# Tuning a nanobody against bacterial acylphosphatase

The starting design is a 121-residue nanobody that sets all three of its CDR loops against a mostly helical face of a bacterial acylphosphatase. Every structure and binding outcome here is computed, with nothing measured at the bench.

Target sequence: MVKKSIERLHATVFGRVQGVSFRFYTRDTASELDLTGWVANRYDGSVEVVAEGPRAALDRLLEFLHQGPPMARIDQVQHEYFPATGEFKHFTIE

Starting nanobody: QVQLVESGGGMVQPGGSLRLSCAASGFTFSLFDMSWVRRAPGKGPEWVSYISYNGSEIDYADSVKGRFTISRDNAKNTLYLQMNSLKPEDTALYYCARLKFKGEDLVYSIWGQGTQVTVSS

Structure prediction before any mutation:
């Protein structure tokens, strides 16, 4: 029996998170986990992440988002899980 | 280049101990679950032990429980297997293996070349 195996993580990361290679590290982490989706800077200074894949792999990406790259300061990570749409082929920086 | 290199094998008498190491390179070690798998002479591969990416989940084959301890040091990109109370039936080529998701399943994605453990008097 084929199980439904992918979900969508939607996260917003607040703090000193732009201009510190955050999107680069996020893309690299997501790609190594075989996640698809995107990461983008928002005009309010936060970073927005949408990722699709197995829940366990998404949880590992979320753990990275709470840590951030060496020069980032993470004040808060907001997140929610949704059913995946399957719309993404790769993980990209937007 | 993605690589796993096992070391620490050798000959030991029954009741002895060995510690195996597996050095990882070319990928972010701390993102992946890992296993030890062994192949005894004339047999197929046998799963030995599992450890999750952050070390929070650990499991063993019944044949090694209480005698073997898996661990990892993510800062050093190294996986370990402490083998105590060794028996002749533990004689095998021991491989470390990286697991990756394929849907909900974990599958072996990379293997090392193996390190020989021989338990004999």
């Amino acid at each position: 029996m084929v199980k439904k195996s992918i979900e969508r993580l939607h996260a917003t990361v607040f703090g000193r998170v732009q201009g510190v290679s955050f999107r680069f590290y996020t893309r690299d982490t997501a790609s190594e986990l075989d996640l698809t989706g995107w990461v983008a800077n928002r005009y309010d200074g936060s970073v927005e992440v949408v990722a699709e894949g197995p829940r366990a792999a998404l949880d590992r990406l979320l753990e990275f988002l709470h840590q951030g790259p060496p020069m980032a300061r993470i004040d808060q990570v907001q997140h929610e899980y949704f059913p995946a749409t399957g719309e993404f082929k790769h993980f990209t920086i937007e | 280049q993605v690589q796993l290199v096992e070391s620490g094998g050798g000959m030991v008498q029954p009741g002895g101990s060995l510690r195996l190491s597996c050095a990882a390179s070319g990928f972010t070690f701390s993102l992946f679950d890992m296993s030890w798998v062994r192949r005894a002479p004339g047999k197929g591969p046998e799963w030995v032990s599992y450890i999750s990416y952050n070390g929070s989940e650990i499991d063993y084959a019944d044949s090694v429980k209480g005698r073997f301890t898996i661990s990892r040091d993510n800062a050093k990109n190294t996986l370990y297997l402490q083998m105590n109370s060794l028996k002749p039936e533990d004689t095998a080529l021991y491989y470390c293996a990286r697991l990756k998701f394929k849907g909900e399943d974990l599958v072996y994605s990379i293997w090392g070349q193996g390190t020989q453990v021989t338990v004999s008097s």

Numbering runs sequentially along each chain and follows no antibody scheme. In CDR1, Thr28 hydrogen bonds to target Glu32, Phe32 rests against that glutamate, and Leu31 lies across target Thr29, Glu32 and Leu33. Target Arg60 hydrogen bonds to the backbone of binder Leu31 and forms a salt bridge with binder Asp33.

From CDR2, Tyr53 leans on the same arginine and hydrogen bonds to target Glu63. In CDR3, Lys100 pairs with target Asp34, Phe101 covers target Pro54, Ala56, Ala57 and Arg60, and Glu104 reaches target Lys3 and Ser5.

## CDR3 and the polar contacts of CDR1

The first design puts threonine in place of binder Val107, and the change seems to do nothing for predicted binding. Neither side chain keeps a contact with the target, which probably explains why exchanging a methyl for a hydroxyl goes unnoticed. The starting design remains the incumbent, meaning the best so far and the one each new mutation is made on.

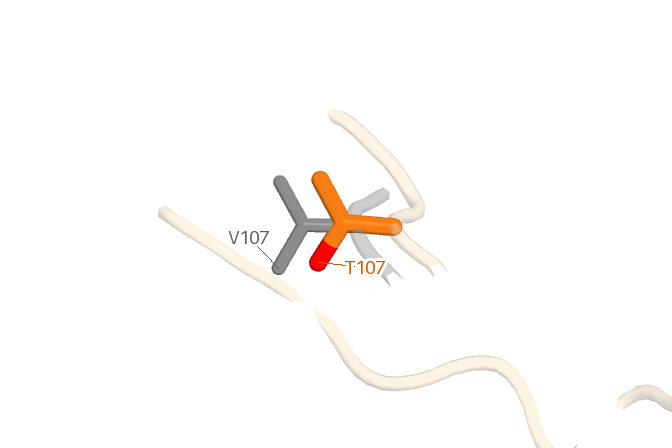
Threonine in place of Val107, with no target residue near enough to draw; close-ups show old side chains in gray, new ones in orange and target residues in blue. Each close-up shows one of several predicted models, with close polar atoms joined by dashes; the text follows the consensus of the predictions, so the two can differ.

Next come histidine in place of Thr28 and arginine in place of Lys102. Against the incumbent, this pair is at a predicted disadvantage. Thr28 hydrogen bonds to target Glu32, while Lys102 has no stable partner. A bulky imidazole may fit poorly beside the glutamate, but the variant has no reliable pose, and either mutation could be responsible.

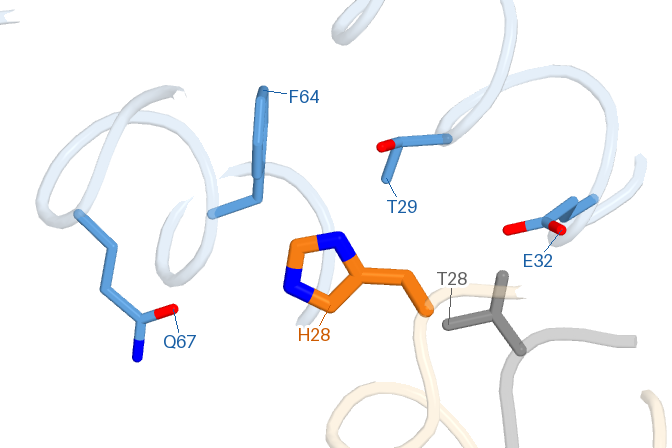
Histidine in place of Thr28, with target Thr29, Glu32, Phe64 and Gln67.

With lysine in place of Asp33 and proline in place of Glu104, the design is predicted to underperform the incumbent. The lysine puts a positive charge where aspartate pairs with target Arg60, and the proline constrains the loop where glutamate meets target Lys3 and Ser5. Both are plausible costs, though the modelled placement is too uncertain to confirm either.

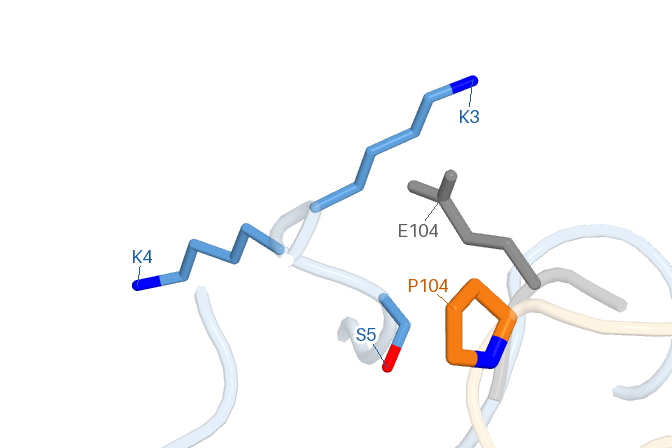
Proline in place of Glu104, laid onto the earlier design's pose, with target Lys3, Lys4 and Ser5.

According to the prediction, alanine in place of Thr28, on its own, makes the binder worse at holding the target. Alanine has no hydroxyl to offer target Glu32, and the variant finds no convincing position. The likely reading is that this incumbent depends on the threonine's hydrogen bonding.

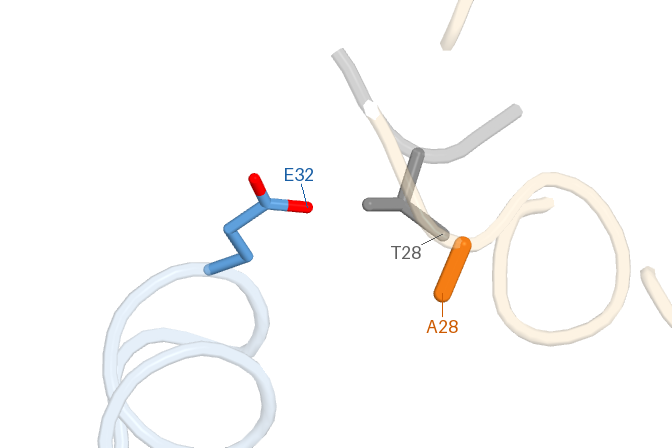
Alanine in place of Thr28, beside target Glu32.

## Where CDR1 meets the target helices

Histidine in place of binder Leu31 seems to hurt predicted binding. Leucine gives target Thr29, Glu32 and Leu33 a nonpolar surface to settle against. A flat, polar ring is probably a poor substitute, although the model cannot say where it ends up.

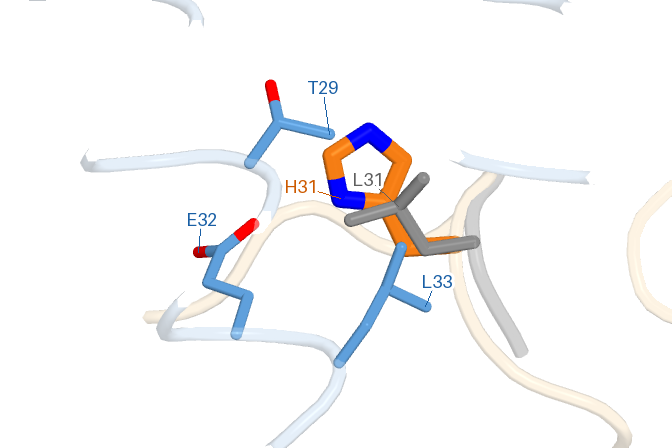
Histidine in place of Leu31, with target Thr29, Glu32 and Leu33.

Set tyrosine in place of Leu31 against the incumbent, and the predicted advantage goes to the incumbent. Tyrosine has plenty of nonpolar surface, so the trouble may be its length and rigidity in the space leucine fills beside target Thr29 and Leu33. Its own contacts are unresolved.

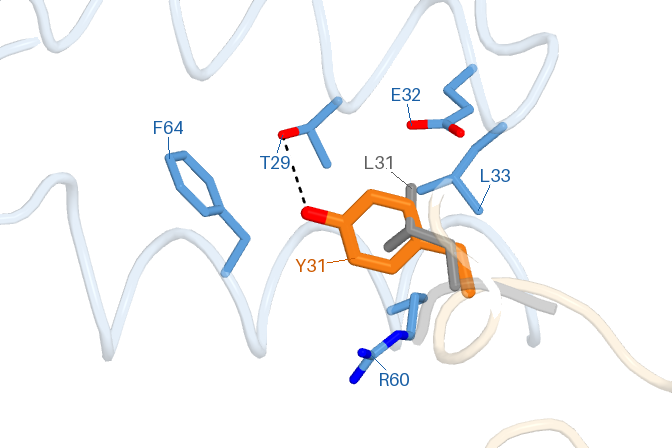
Tyrosine in place of Leu31, among target Thr29, Glu32, Leu33, Arg60 and Phe64.

The next design combines asparagine in place of Thr28, glutamine in place of Leu31 and aspartate in place of Phe101. Its computed standing is below the incumbent's. It alters a hydrogen bonding partner of target Glu32 and makes two hydrophobic positions polar, including the one over target Ala56 and Ala57. Burying a carboxylate against alanines is generally costly, but with three mutations and no dependable pose, the blame cannot be divided.

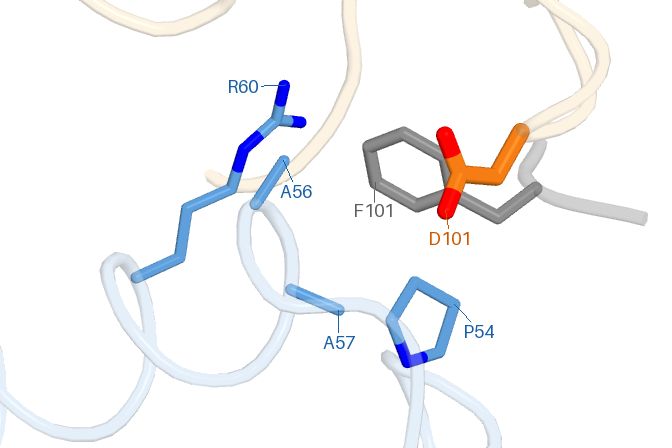
Aspartate in place of Phe101, overlaid on the earlier design's pose, with target Pro54, Ala56, Ala57 and Arg60.

Isoleucine in place of Leu31, tyrosine in place of Phe32 and asparagine in place of Asp33 together give the binder a poorer predicted hold. Isoleucine branches closer to the backbone, tyrosine adds a hydroxyl to the ring beside target Glu32, and asparagine removes the charge that pairs with target Arg60. The new arrangement is uncertain, so the salt bridge is only one suspect among several.

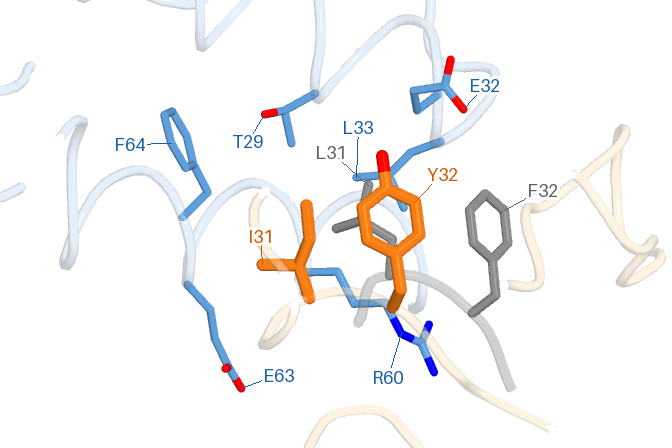
Isoleucine in place of Leu31 and tyrosine in place of Phe32, with target Thr29, Glu32, Leu33, Arg60, Glu63 and Phe64.

## CDR2 beside target Arg60 and Glu63

Isoleucine in place of binder Tyr53 appears to weaken modelled binding. The tyrosine lays its ring against target Arg60 and hydrogen bonds to target Glu63. Isoleucine has neither an aromatic face nor a hydroxyl, which could explain the loss, though no trustworthy pose emerges to show it.

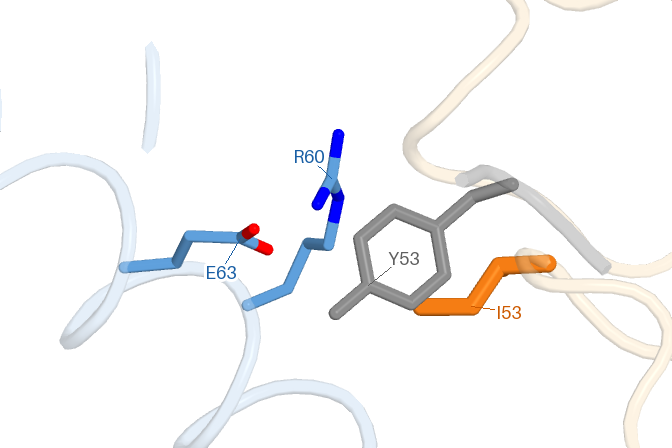
Isoleucine in place of Tyr53, with target Arg60 and Glu63.

Between tryptophan in place of Asn54 and the incumbent, the prediction favors the incumbent. The asparagine only grazes target Glu63, and the variant cannot be placed with any assurance. A large indole may crowd this edge or disturb neighbouring binder Tyr53.

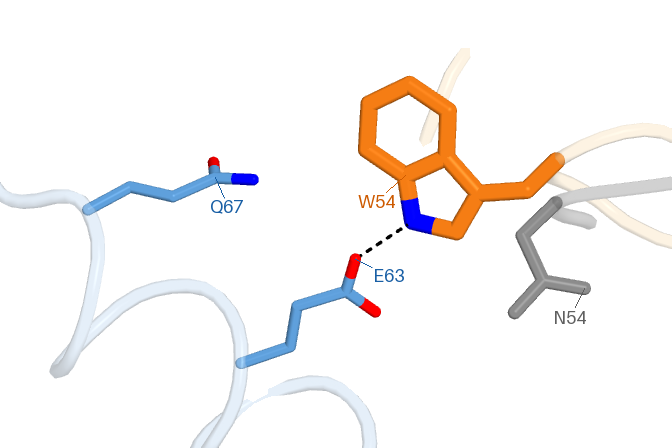
Tryptophan in place of Asn54, near target Glu63 and Gln67.

## CDR3 and the patch around target Ala56 and Ala57

With glutamate in place of binder Asp105, the design is predicted to outperform the incumbent. Neither residue holds a lasting contact with the target, so the contacts do not explain the gain. Glu105 is carried forward in the new incumbent.

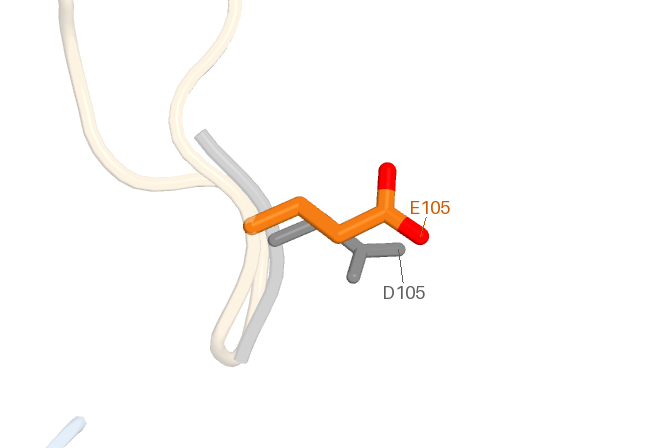
Glutamate in place of Asp105, with no target residue close enough to show.

Now take threonine in place of Ile58, valine in place of Phe101 and glycine in place of Lys102. According to the prediction, they make the binder better at holding the target. In the incumbent, Phe101 covers target Ala56, Ala57 and Arg60. Valine keeps those contacts and adds target Leu33, while Gly102 brushes target Pro54 and Ala56, where the lysine had no steady contact.

Binder position 58 stays out of contact, and Glu104 loses its packing against target Ser5. Smaller side chains may let CDR3 sit closer to this nonpolar patch, but no mutation is tested alone. All three pass into the incumbent.

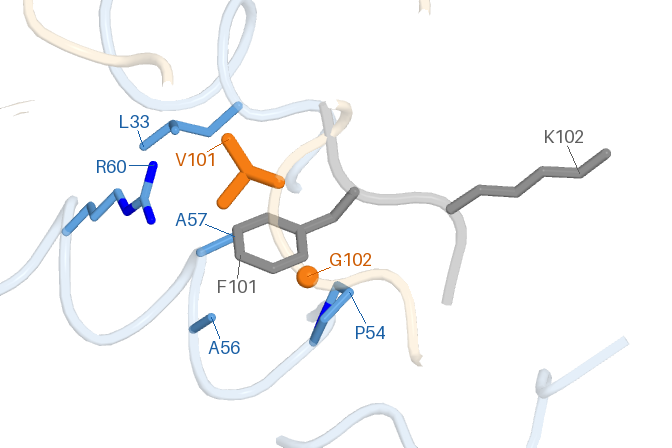
Valine in place of Phe101 and glycine in place of Lys102, with target Leu33, Pro54, Ala56, Ala57 and Arg60.

## The helical face from target Glu32 to Gln67

Tyrosine in place of Ser30, together with serine in place of Gly103, seems to help predicted binding. Ser30 has no regular partner, whereas Tyr30 reaches target Gln67 and packs against it. Position 103 makes no steady contact either way.

The rest of CDR1 adjusts too: Leu31 trades its packing against target Glu32 and Leu33 for target Arg60, and binder Phe32 picks up target Leu33. The tyrosine is the more visible explanation, but the serine could contribute through loop shape. Both are kept.

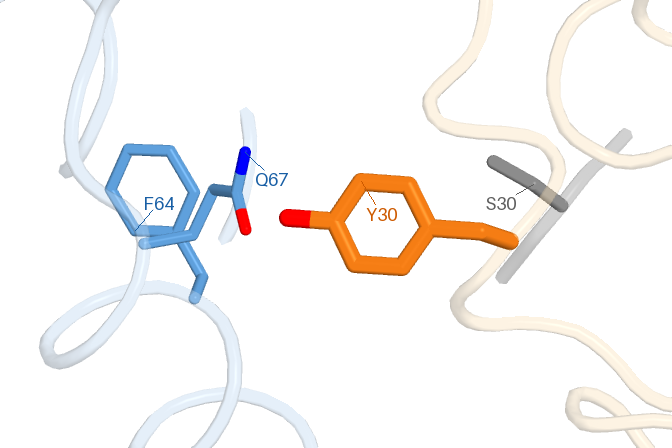
Tyrosine in place of Ser30, with target Phe64 and Gln67.

Alanine in place of Thr28 comes up again, now against the updated incumbent, and the predicted advantage goes to the variant. The threonine's hydrogen bonds to target Glu32 disappear and alanine makes no stable contact, but binder Arg98 gains a salt bridge to that glutamate.

The same mutation is unfavorable in the starting design, so its effect depends on the background. Perhaps the intervening mutations let the arginine take over once the threonine is gone. Ala28 joins the incumbent.

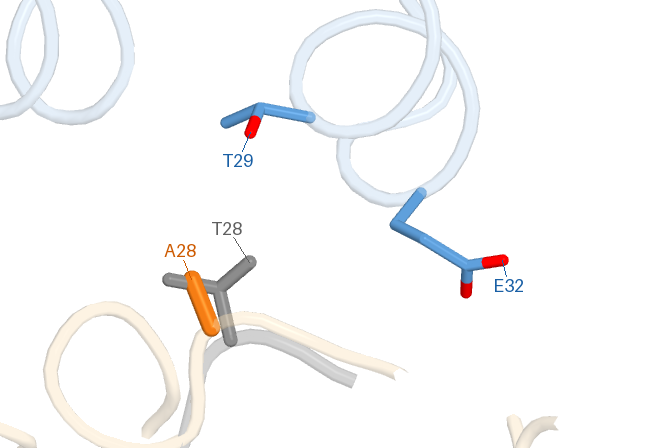
Alanine in place of Thr28, with target Thr29 and Glu32.

A design with serine in place of Tyr53 and isoleucine in place of Arg98 falls far below the incumbent in the prediction. Serine is probably too small to reproduce the tyrosine's packing against target Arg60, and isoleucine cannot form a salt bridge with target Glu32. The pose becomes unreliable, and each mutation's share of the loss is unknown.

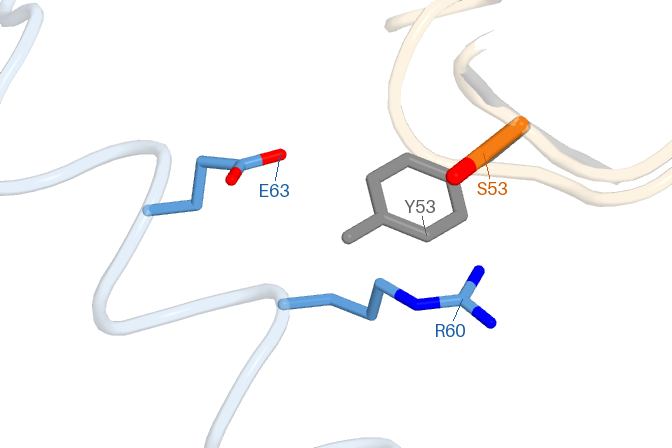
Serine in place of Tyr53, superposed on the earlier design's pose, with target Arg60 and Glu63.

Glutamate in place of Leu31 is predicted to make the binder far worse at holding the target. Here the leucine packs against target Arg60 and Glu63, with its backbone hydrogen bonded to the arginine. A glutamate might in principle pair with Arg60, but it also gives up nonpolar surface and brings negative charge near Glu63. Those costs presumably dominate, although the variant's placement is unsettled.

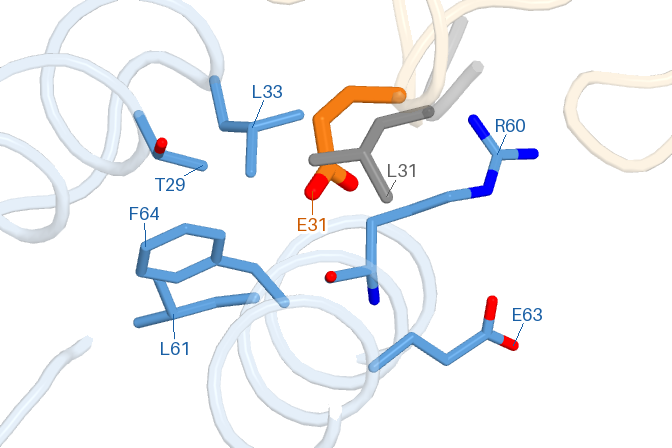
Glutamate in place of Leu31, among target Thr29, Leu33, Arg60, Leu61, Glu63 and Phe64.

## The whole interface

The best design carries Ala28, Tyr30, Thr58, Val101, Gly102, Ser103 and Glu105. Its predicted binding is far better than the starting design's, and its interface is modelled with confidence.

Final nanobody: QVQLVESGGGMVQPGGSLRLSCAASGFAFYLFDMSWVRRAPGKGPEWVSYISYNGSETDYADSVKGRFTISRDNAKNTLYLQMNSLKPEDTALYYCARLKVGSEELVYSIWGQGTQVTVSS

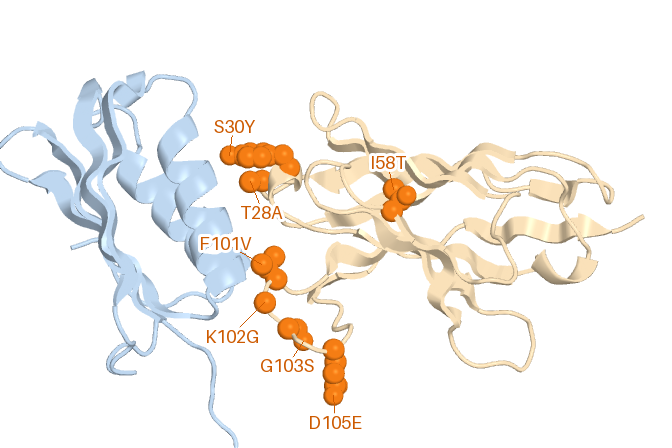
The final complex, with the target in pale blue, the binder in pale orange and side chains that differ from the start as orange spheres.

The predictions favor a binder that surrounds target Arg60, with aspartate at binder position 33, tyrosine at 53, leucine at 31 and a nonpolar residue at 101. Valine serves at that last position, where it also covers target Leu33, Ala56 and Ala57. The target's acidic Glu32 and Asp34 are met by positive binder side chains, Arg98 and Lys100 respectively. CDR1 aromatics complete the surface: Phe27 against target Glu32, Phe32 against target Glu32 and Leu33, and Tyr30 packing and hydrogen bonding with target Gln67.

They disfavor histidine, tyrosine or glutamate at binder position 31, isoleucine at 53 and tryptophan at 54. Replacing Asp33 or Arg98, or putting a charge at 101, also looks unfavorable, though that evidence comes only from combined mutations. At position 28, they favor alanine over threonine only in the background where Arg98 steps in to partner target Glu32.